User: How can an antibody grip a surface of strands and loops where acidic side chains mingle with an arginine, a histidine and only a little hydrophobic area? The target is a bacterial cyclic nucleotide-binding domain-containing protein.

Target: MIPIDELKKYEILAELDPAELKFLSAMAEATQAREGEVLIQAGLPARTLYILQEGDLMVAFPDGRAITLHKPGGVVGWSALVSPAGYTASVTCLTDCTFVTFSGSELLRLVQRNVAMGTKIMRNISKVLSRRLPFLQEEDRQRLRKGR

Starting Fv, numbered sequentially along each chain: VH: QVQLTESGPGLVAPSQSLSITCTVSGFLLEFRPIHWVRQPPGKGLEWLVVILIDGRAKYNSALKSRLSISKDNSKSQVFLKMNSLQTDDTAMYYCARGSSLEYWGQGTTLTVSS VL: DIELTQSPATLSVTPGDSVSLSCRASQSVGDFLHWYQQKSHESPRLLIKYASELESGIPSRFSGSGSGTDFTLSINSVETEDFGMYFCQQKSGNIYTFGGGTKLEIK

Computed backbone of the complex, before any changes:
């Protein structure tokens, strides 16, 4: 359980009403990862969505490009919300990190039953990821367009 | 062959400012946080500040108003400034790397005395 | 802010003894607790990270245990080079705190 006051600060959860945030608060978990840990491997099944609370991440793409994420609210593992659910990049912790996490299957089930909430979340994910647009794989761009 | 080396003025008068430099080698500052830690003579360790990978800083709350930190990634250098020095700021000053402070410099002594 | 209380302040032992040093946190820090050794006139050296993970190059006579609020550094069969100061350290957010230290000295 993650407090609503924390969840509402994250960009991907912006504009959710208190009732929507209450559902997310109940299913959200706090997790930690150590410096040097590989959090996500490209090609593996996407089961978890991560929102960065604190720490620094390196996102490495199969074509050899990499970016870093440093600010609270950064999202990795968003593939857990789309079909087919497979990670398209690898993520390594550059420092100790803490996260708010969601089960992809549980969150997907919730947003499928609550279209208004799902639309808000997917729109906000697309906005966050658009800042990475030069590095997105073509498959990811297509999945973002279709997931509207 | 990670190395960190502190350099500073050694002796400074009260009310003046400290400026000390940590020069690093064997890694890129773009990928590792750097800390400053001090140790007054005969006393324990006091954490001062961390400069994060992206250049943001987090400060010891008791000292925040007097500290600033910056870095130059191309020169492999981290800069600590402390204002309004008093005699109880006399200490050994260390820089250290990483989330678990796995690498330390040898330290540089600061003496604040009139 | 999280406080770390180390005990005892001083521990006098004979080489060959086995000893335990305590570190207690005022709030849970999970396993994000590290141990350092500082010999006279030297910089601190990381011994144990994440409560129990031995740092590369540290002798196996050192071990760490605990989680949450109570942590222990153990030295099995103290050697003469082990005398000095021992500090615990935690991170909560990007705020770092050291304990007051335990002096390990020859009896």
């Amino acid at each position: 359980m993650i407090p609503i006051d924390e969840l509402k600060k994250y960009e991907i959860l912006a504009e959710l009403d208190p009732a929507e945030l209450k559902f997310l608060s109940a299913m959200a978990e706090a997790t930690q990862a150590r410096e040097g840990e590989v959090l996500i491997q490209a090609g593996l099944p996407a089961r978890t969505l991560y929102i960065l609370q604190e720490g620094d991440l390196m996102v490495a793409f199969p074509d050899g490009r990499a970016i870093t994420l440093h600010k609270p609210g950064g999202v990795v593992g968003w593939s857990a919300l789309v079909s087919p659910a497979g990670y398209t990049a690898s993520v390594t912790c550059l420092t100790d990190c803490t996260f708010v996490t969601f089960s992809g299957s549980e969150l997907l089930r919730l947003v499928q039953r609550n279209v208004a909430m799902g639309t808000k979340i997917m729109r906000n994910i697309s906005k966050v990821l658009s800042r990475r647009l030069p590095f997105l794989q073509e498959e990811d761009r297509q999945r973002l367009r279709k997931g509207r | 062959q990670v190395q960190l080396t502190e350099s500073g003025p050694g002796l400074v008068a009260p009310s003046q400012s400290l400026s000390i430099t940590c020069t690093v080698s064997g890694f890129l500052l773009e990928f590792r946080p750097i800390h400053w830690v001090r140790q007054p003579p005969g006393k324990g360790l006091e954490w001062l500040v961390v400069i994060l990978i992206d250049g943001r800083a987090k400060y010891n709350s008791a000292l925040k108003s007097r500290l600033s930190i910056s870095k130059d990634n191309s020169k492999s250098q981290v800069f600590l400034k402390m204002n309004s020095l008093q005699t109880d700021d006399t200490a050994m000053y260390y820089c250290a790397r990483g989330s678990s402070l796995e690498y330390w410099g040898q330290g540089t002594t600061l003496t604040v005395s009139s | 802010d999280i406080e770390l209380t180390q005990s005892p302040a001083t521990l006098s032992v004979t080489p060959g003894d086995s000893v335990s040093l305590s570190c207690r946190a005022s709030q849970s820090v999970g396993d994000f607790l590290h141990w350092y050794q500082q010999k006279s006139h030297e910089s601190p050296r990381l011994l144990i990270k994440y409560a129990s993970e031995l740092e590369s190059g540290i002798p196996s006579r050192f071990s760490g245990s605990g989680s949450g609020t109570d942590f222990t550094l153990s030295i099995n069969s103290v050697e003469t080079e082990d005398f000095g100061m021992y500090f615990c350290q935690q991170k909560s957010g990007n705020i770092y705190t050291f304990g007051g230290g335990t002096k390990l000295e020859i009896k």

Expert: It has to accommodate the charges of target E35, E54, D56, D96 and R34 while finding surface to pack against. All structures and outcomes here are computed, with each verdict on binding resting on a predicted interface rather than a measurement.

User: With the starting design as the reference, what does heavy R56K do?

Expert: The predicted effect is negative. The CDR-H2 arginine hydrogen-bonds to the backbone of target H70, whereas lysine, perhaps for its shorter reach, finds no steady partner. Heavy F31 also loses its packing on target L94.

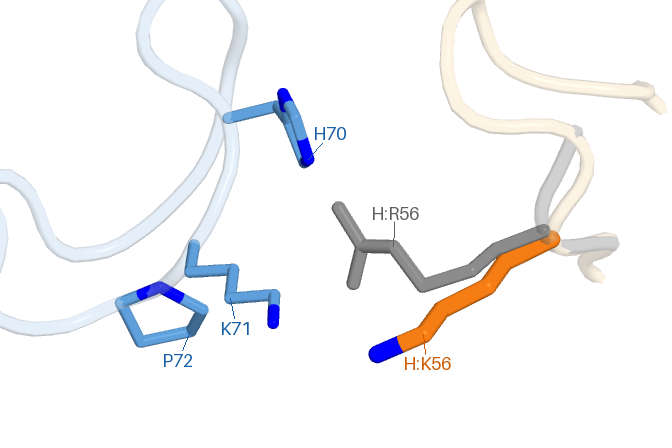
Heavy R56K near target H70, K71 and P72, with the old side chain gray, the new orange and the target blue. Dashes in these pictures mark polar contacts in a single prediction; only those that persist from model to model count as bonds in the text.

User: And light S92K?

Expert: It is predicted to be tolerated, with essentially no change. Neither residue holds a contact from this CDR-L3 position, although neighboring light K91 gains a salt bridge to target D96.

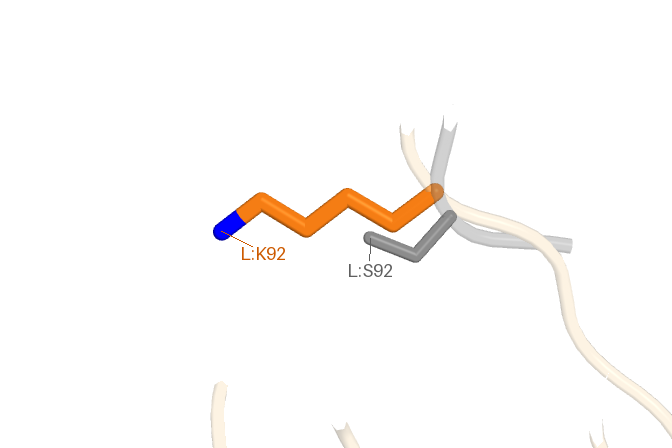
Light S92K, with no target residue close enough to draw.

User: What about heavy F31T, S99R and E102H with light D31M?

Expert: Together they are predicted to be severely damaging, and no reliable binding arrangement emerges. They remove a like-charge pairing of heavy E102 with target E35, but also heavy F31's packing on target L94, the hydroxyl of heavy S99 and light D31's salt bridge to target R34. No single substitution can be blamed.

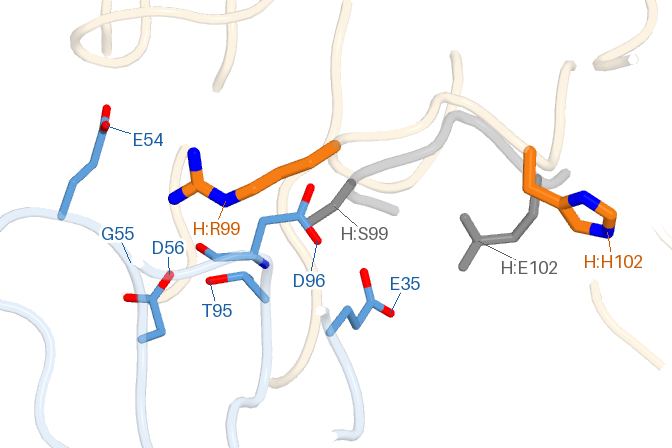
Heavy S99R and E102H near target E35, E54, D56 and D96.

User: Next, heavy D54F and S99F with light D31I and F32L?

Expert: This design is far less likely to bind, by the model. Originally, heavy D54 rests on target H70, light F32 lies against target Q32 and D96, and heavy S99 and light D31 make polar contacts. With hydrophobic replacements at all four, the model cannot place the antibody confidently, and their separate effects are unknown.

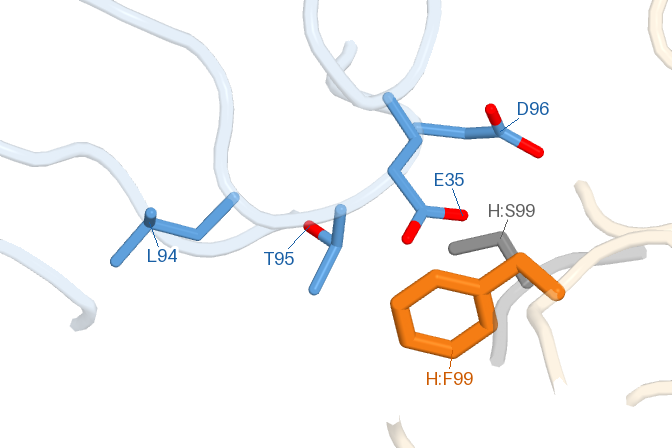
Heavy S99F near target E35, L94, T95 and D96.

User: How does light G30Y fare?

Expert: It is expected to hurt. Like the glycine, this CDR-L1 tyrosine makes no lasting contact. The antibody shifts, separating heavy F31 from target L94 and breaking light N94's hydrogen bond to target E54.

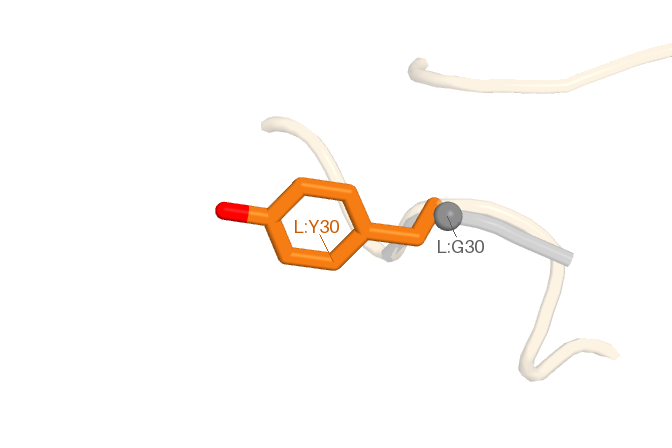
Light G30Y, with the old binder laid onto the new pose and no target residue in range.

User: What happens with heavy P33G?

Expert: The predicted effect is strongly negative. The CDR-H1 proline sits against target T95, and with glycine the placement becomes uncertain. Losing the ring probably costs both packing and loop rigidity.

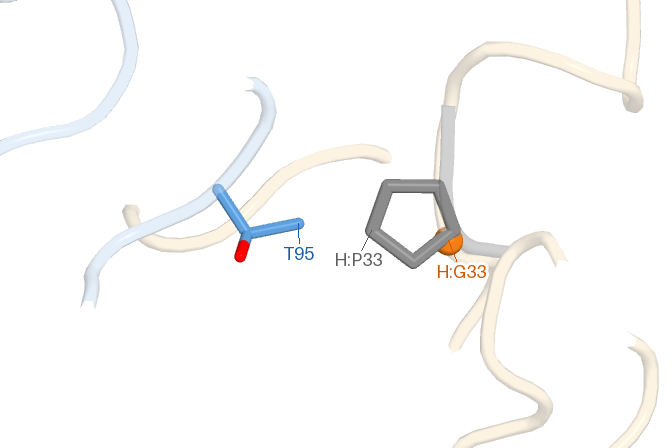
Heavy P33G beside target T95.

User: And heavy S99P?

Expert: It is expected to hurt badly. This CDR-H3 serine hydrogen-bonds to target E35 through both backbone and side chain, and to the backbone of target D96. Proline has neither an amide hydrogen nor a hydroxyl, which may explain why no convincing complex forms.

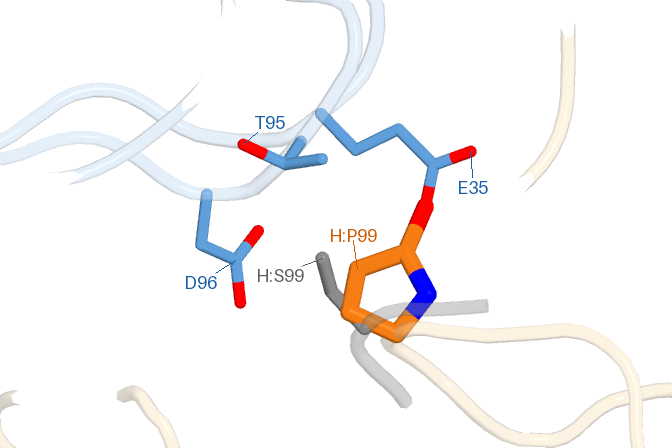
Heavy S99P near target E35, T95 and D96.

User: What does heavy S99D do?

Expert: Aspartate is predicted to be highly damaging, again leaving no dependable placement. It would put negative charge beside target E35 and D96. Taken together, the variants suggest that the starting pose relies on serine's small size and hydrogen bonds.

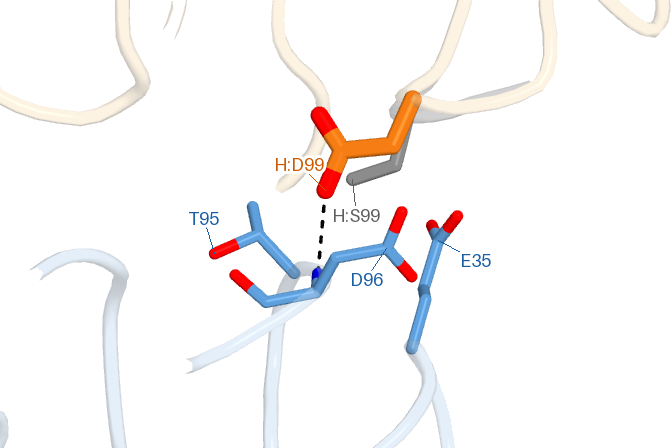
Heavy S99D near target E35, T95 and D96.

User: Suppose this round combines heavy R56K with light G30Y, D31N and S92K?

Expert: The predicted effect is positive, and this becomes the reference. The pose shifts, so that heavy K56 lies against target H70, light Y30 meets target T98, and light K92 forms a salt bridge with target E54. Light N31 trades the bridge to target R34 for a hydrogen bond to target Q32. Heavy L52 and D54 gain contacts with target D56 and T68 respectively, while heavy F31 and P33 lose theirs.

Three of these substitutions are neutral or harmful alone, but light D31N is never tested by itself, so the credit belongs to the set.

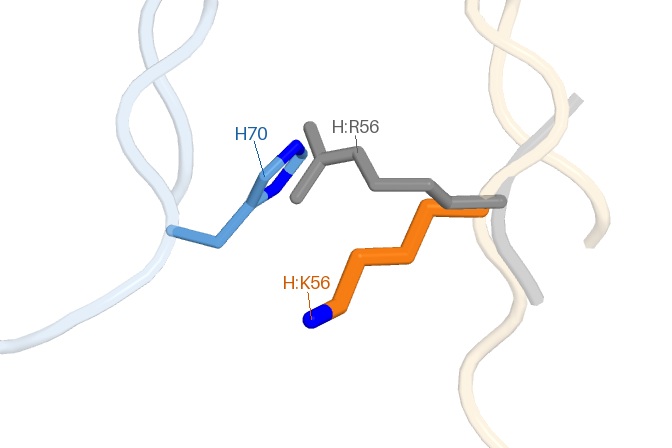
Heavy R56K beside target H70, with the old binder laid onto the new pose.

User: On this reference, what about heavy S99P?

Expert: Here it is predicted to be advantageous, and it joins the reference. In the shifted pose serine merely packs against target E35, as proline does, so this position has no hydrogen bonds left to lose. Light N31's bond to target Q32 disappears. The contacts do not explain the gain, though proline may steady the loop.

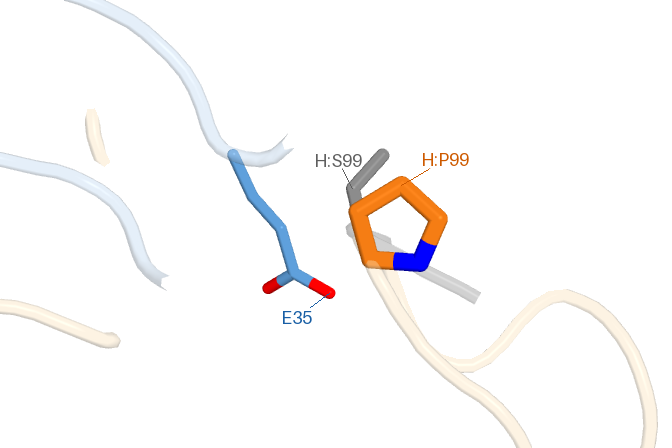
Heavy S99P beside target E35.

User: What is the outcome for heavy L52P?

Expert: The design is less likely to bind, by the model. Leucine rests against target D56 and T95, and proline holds neither. Nearby heavy D54 gives up its hydrogen bonds to target T68 and H70 and packs on target L94 instead, suggesting that proline disturbs CDR-H2.

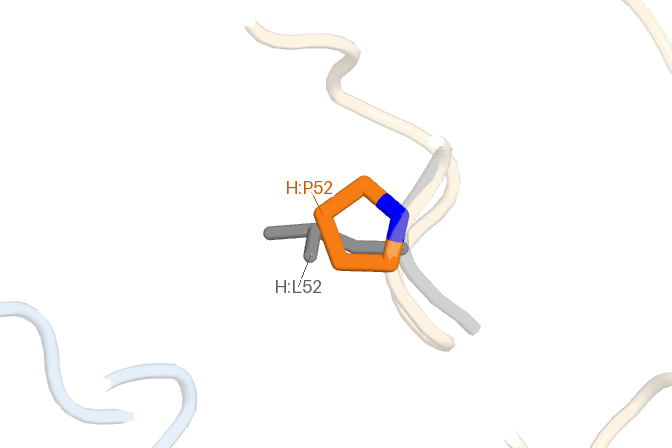
Heavy L52P, with the old binder laid onto the new pose and no target residue in range.

User: And light F32A?

Expert: That is expected to hurt greatly. The CDR-L1 ring covers target Q32, D96, C97 and T98, while alanine only grazes D96. Light K91 gains packing on target D96, apparently a poor replacement for that broad surface.

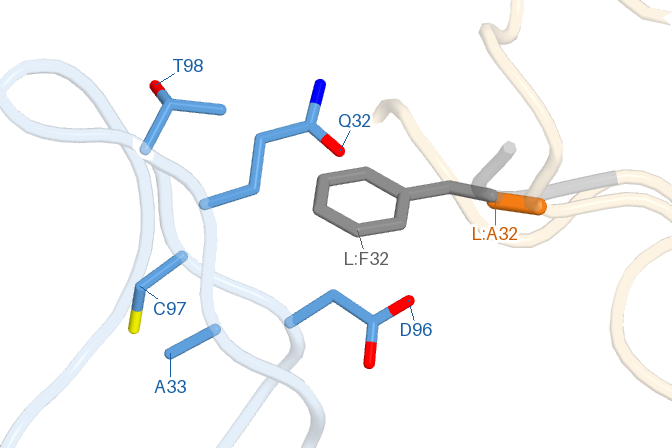
Light F32A near target Q32, A33, D96, C97 and T98.

User: What about heavy K58A and P99I with light Y30D and Y50D?

Expert: Their predicted effect is sharply negative, and the antibody docks differently. Heavy A58 loses the lysine's salt bridge to target D56, and light D30 loses the tyrosine's packing. Light D50 exchanges contacts with target R34 and D96 for a like-charge encounter with target D56. Heavy I99 moves from target E35 to E54 and D96. Added acid plausibly suits this surface poorly, but the four effects cannot be separated.

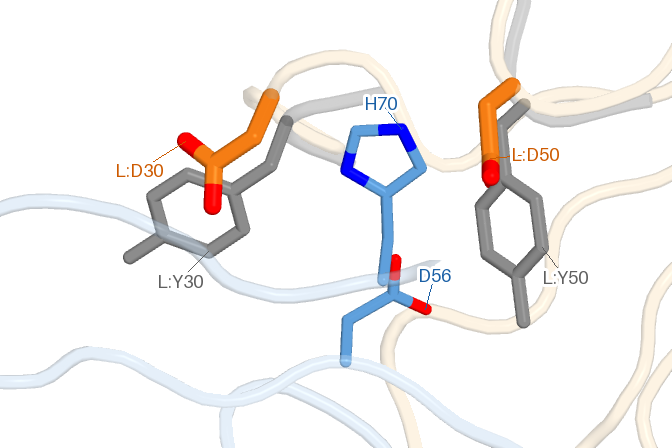
Light Y50D and Y30D with target D56 and H70, the old binder laid onto the new pose.

User: How about light Y30K?

Expert: Lysine is predicted to be damaging. Tyrosine packs against target Q32 and T98, and lysine keeps only T98, although light N31 regains its hydrogen bond to target Q32. In this pose a flat ring seems to fit better than a flexible chain.

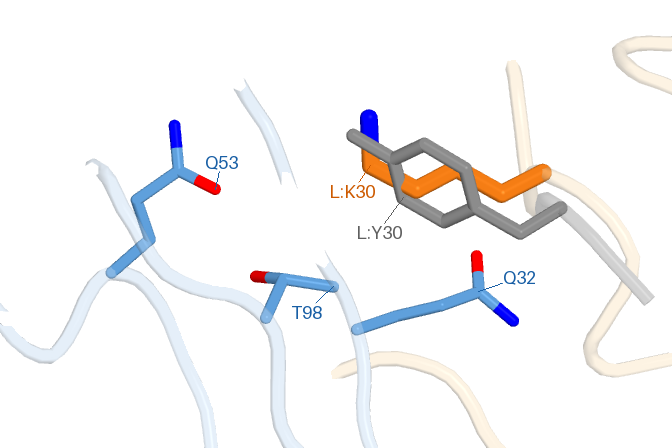
Light Y30K near target Q32, Q53 and T98.

User: Which design comes out best, and what does this target want?

Expert: The best carries heavy R56K and S99P with light G30Y, D31N and S92K. By the model it is far more likely to bind than the start, with moderate confidence in its interface.

Final design: VH: QVQLTESGPGLVAPSQSLSITCTVSGFLLEFRPIHWVRQPPGKGLEWLVVILIDGKAKYNSALKSRLSISKDNSKSQVFLKMNSLQTDDTAMYYCARGPSLEYWGQGTTLTVSS VL: DIELTQSPATLSVTPGDSVSLSCRASQSVYNFLHWYQQKSHESPRLLIKYASELESGIPSRFSGSGSGTDFTLSINSVETEDFGMYFCQQKKGNIYTFGGGTKLEIK

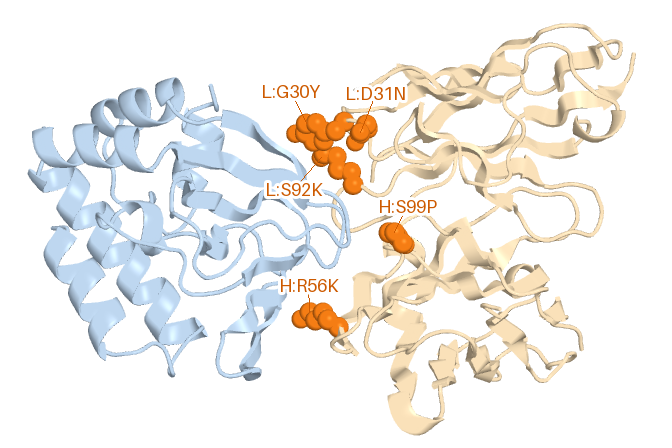
The final complex, target pale blue and binder pale orange, with changed side chains as orange spheres.

The predictions favor aromatic rings at light 30 and 32 over target Q32 and T98, and leucine at heavy 52 against target D56 and T95. Proline suits heavy 99 only once the shifted pose removes serine's hydrogen bonds.

The favored design also pairs charges: heavy K58, light K91 and light K92 meet target D56, E35 and E54 respectively, and light E53 meets target R34. Light Y50 hydrogen-bonds to target D96, and heavy D54 to target T68 and H70. These contacts are less firmly established, since no single substitution tests them in this pose.

The predictions argue against shrinking light F32, putting proline at heavy 52, adding acid beside the target's carboxylates and, in the starting pose, replacing heavy P33 with glycine. They also caution against assuming that a substitution behaves the same way after the pose moves.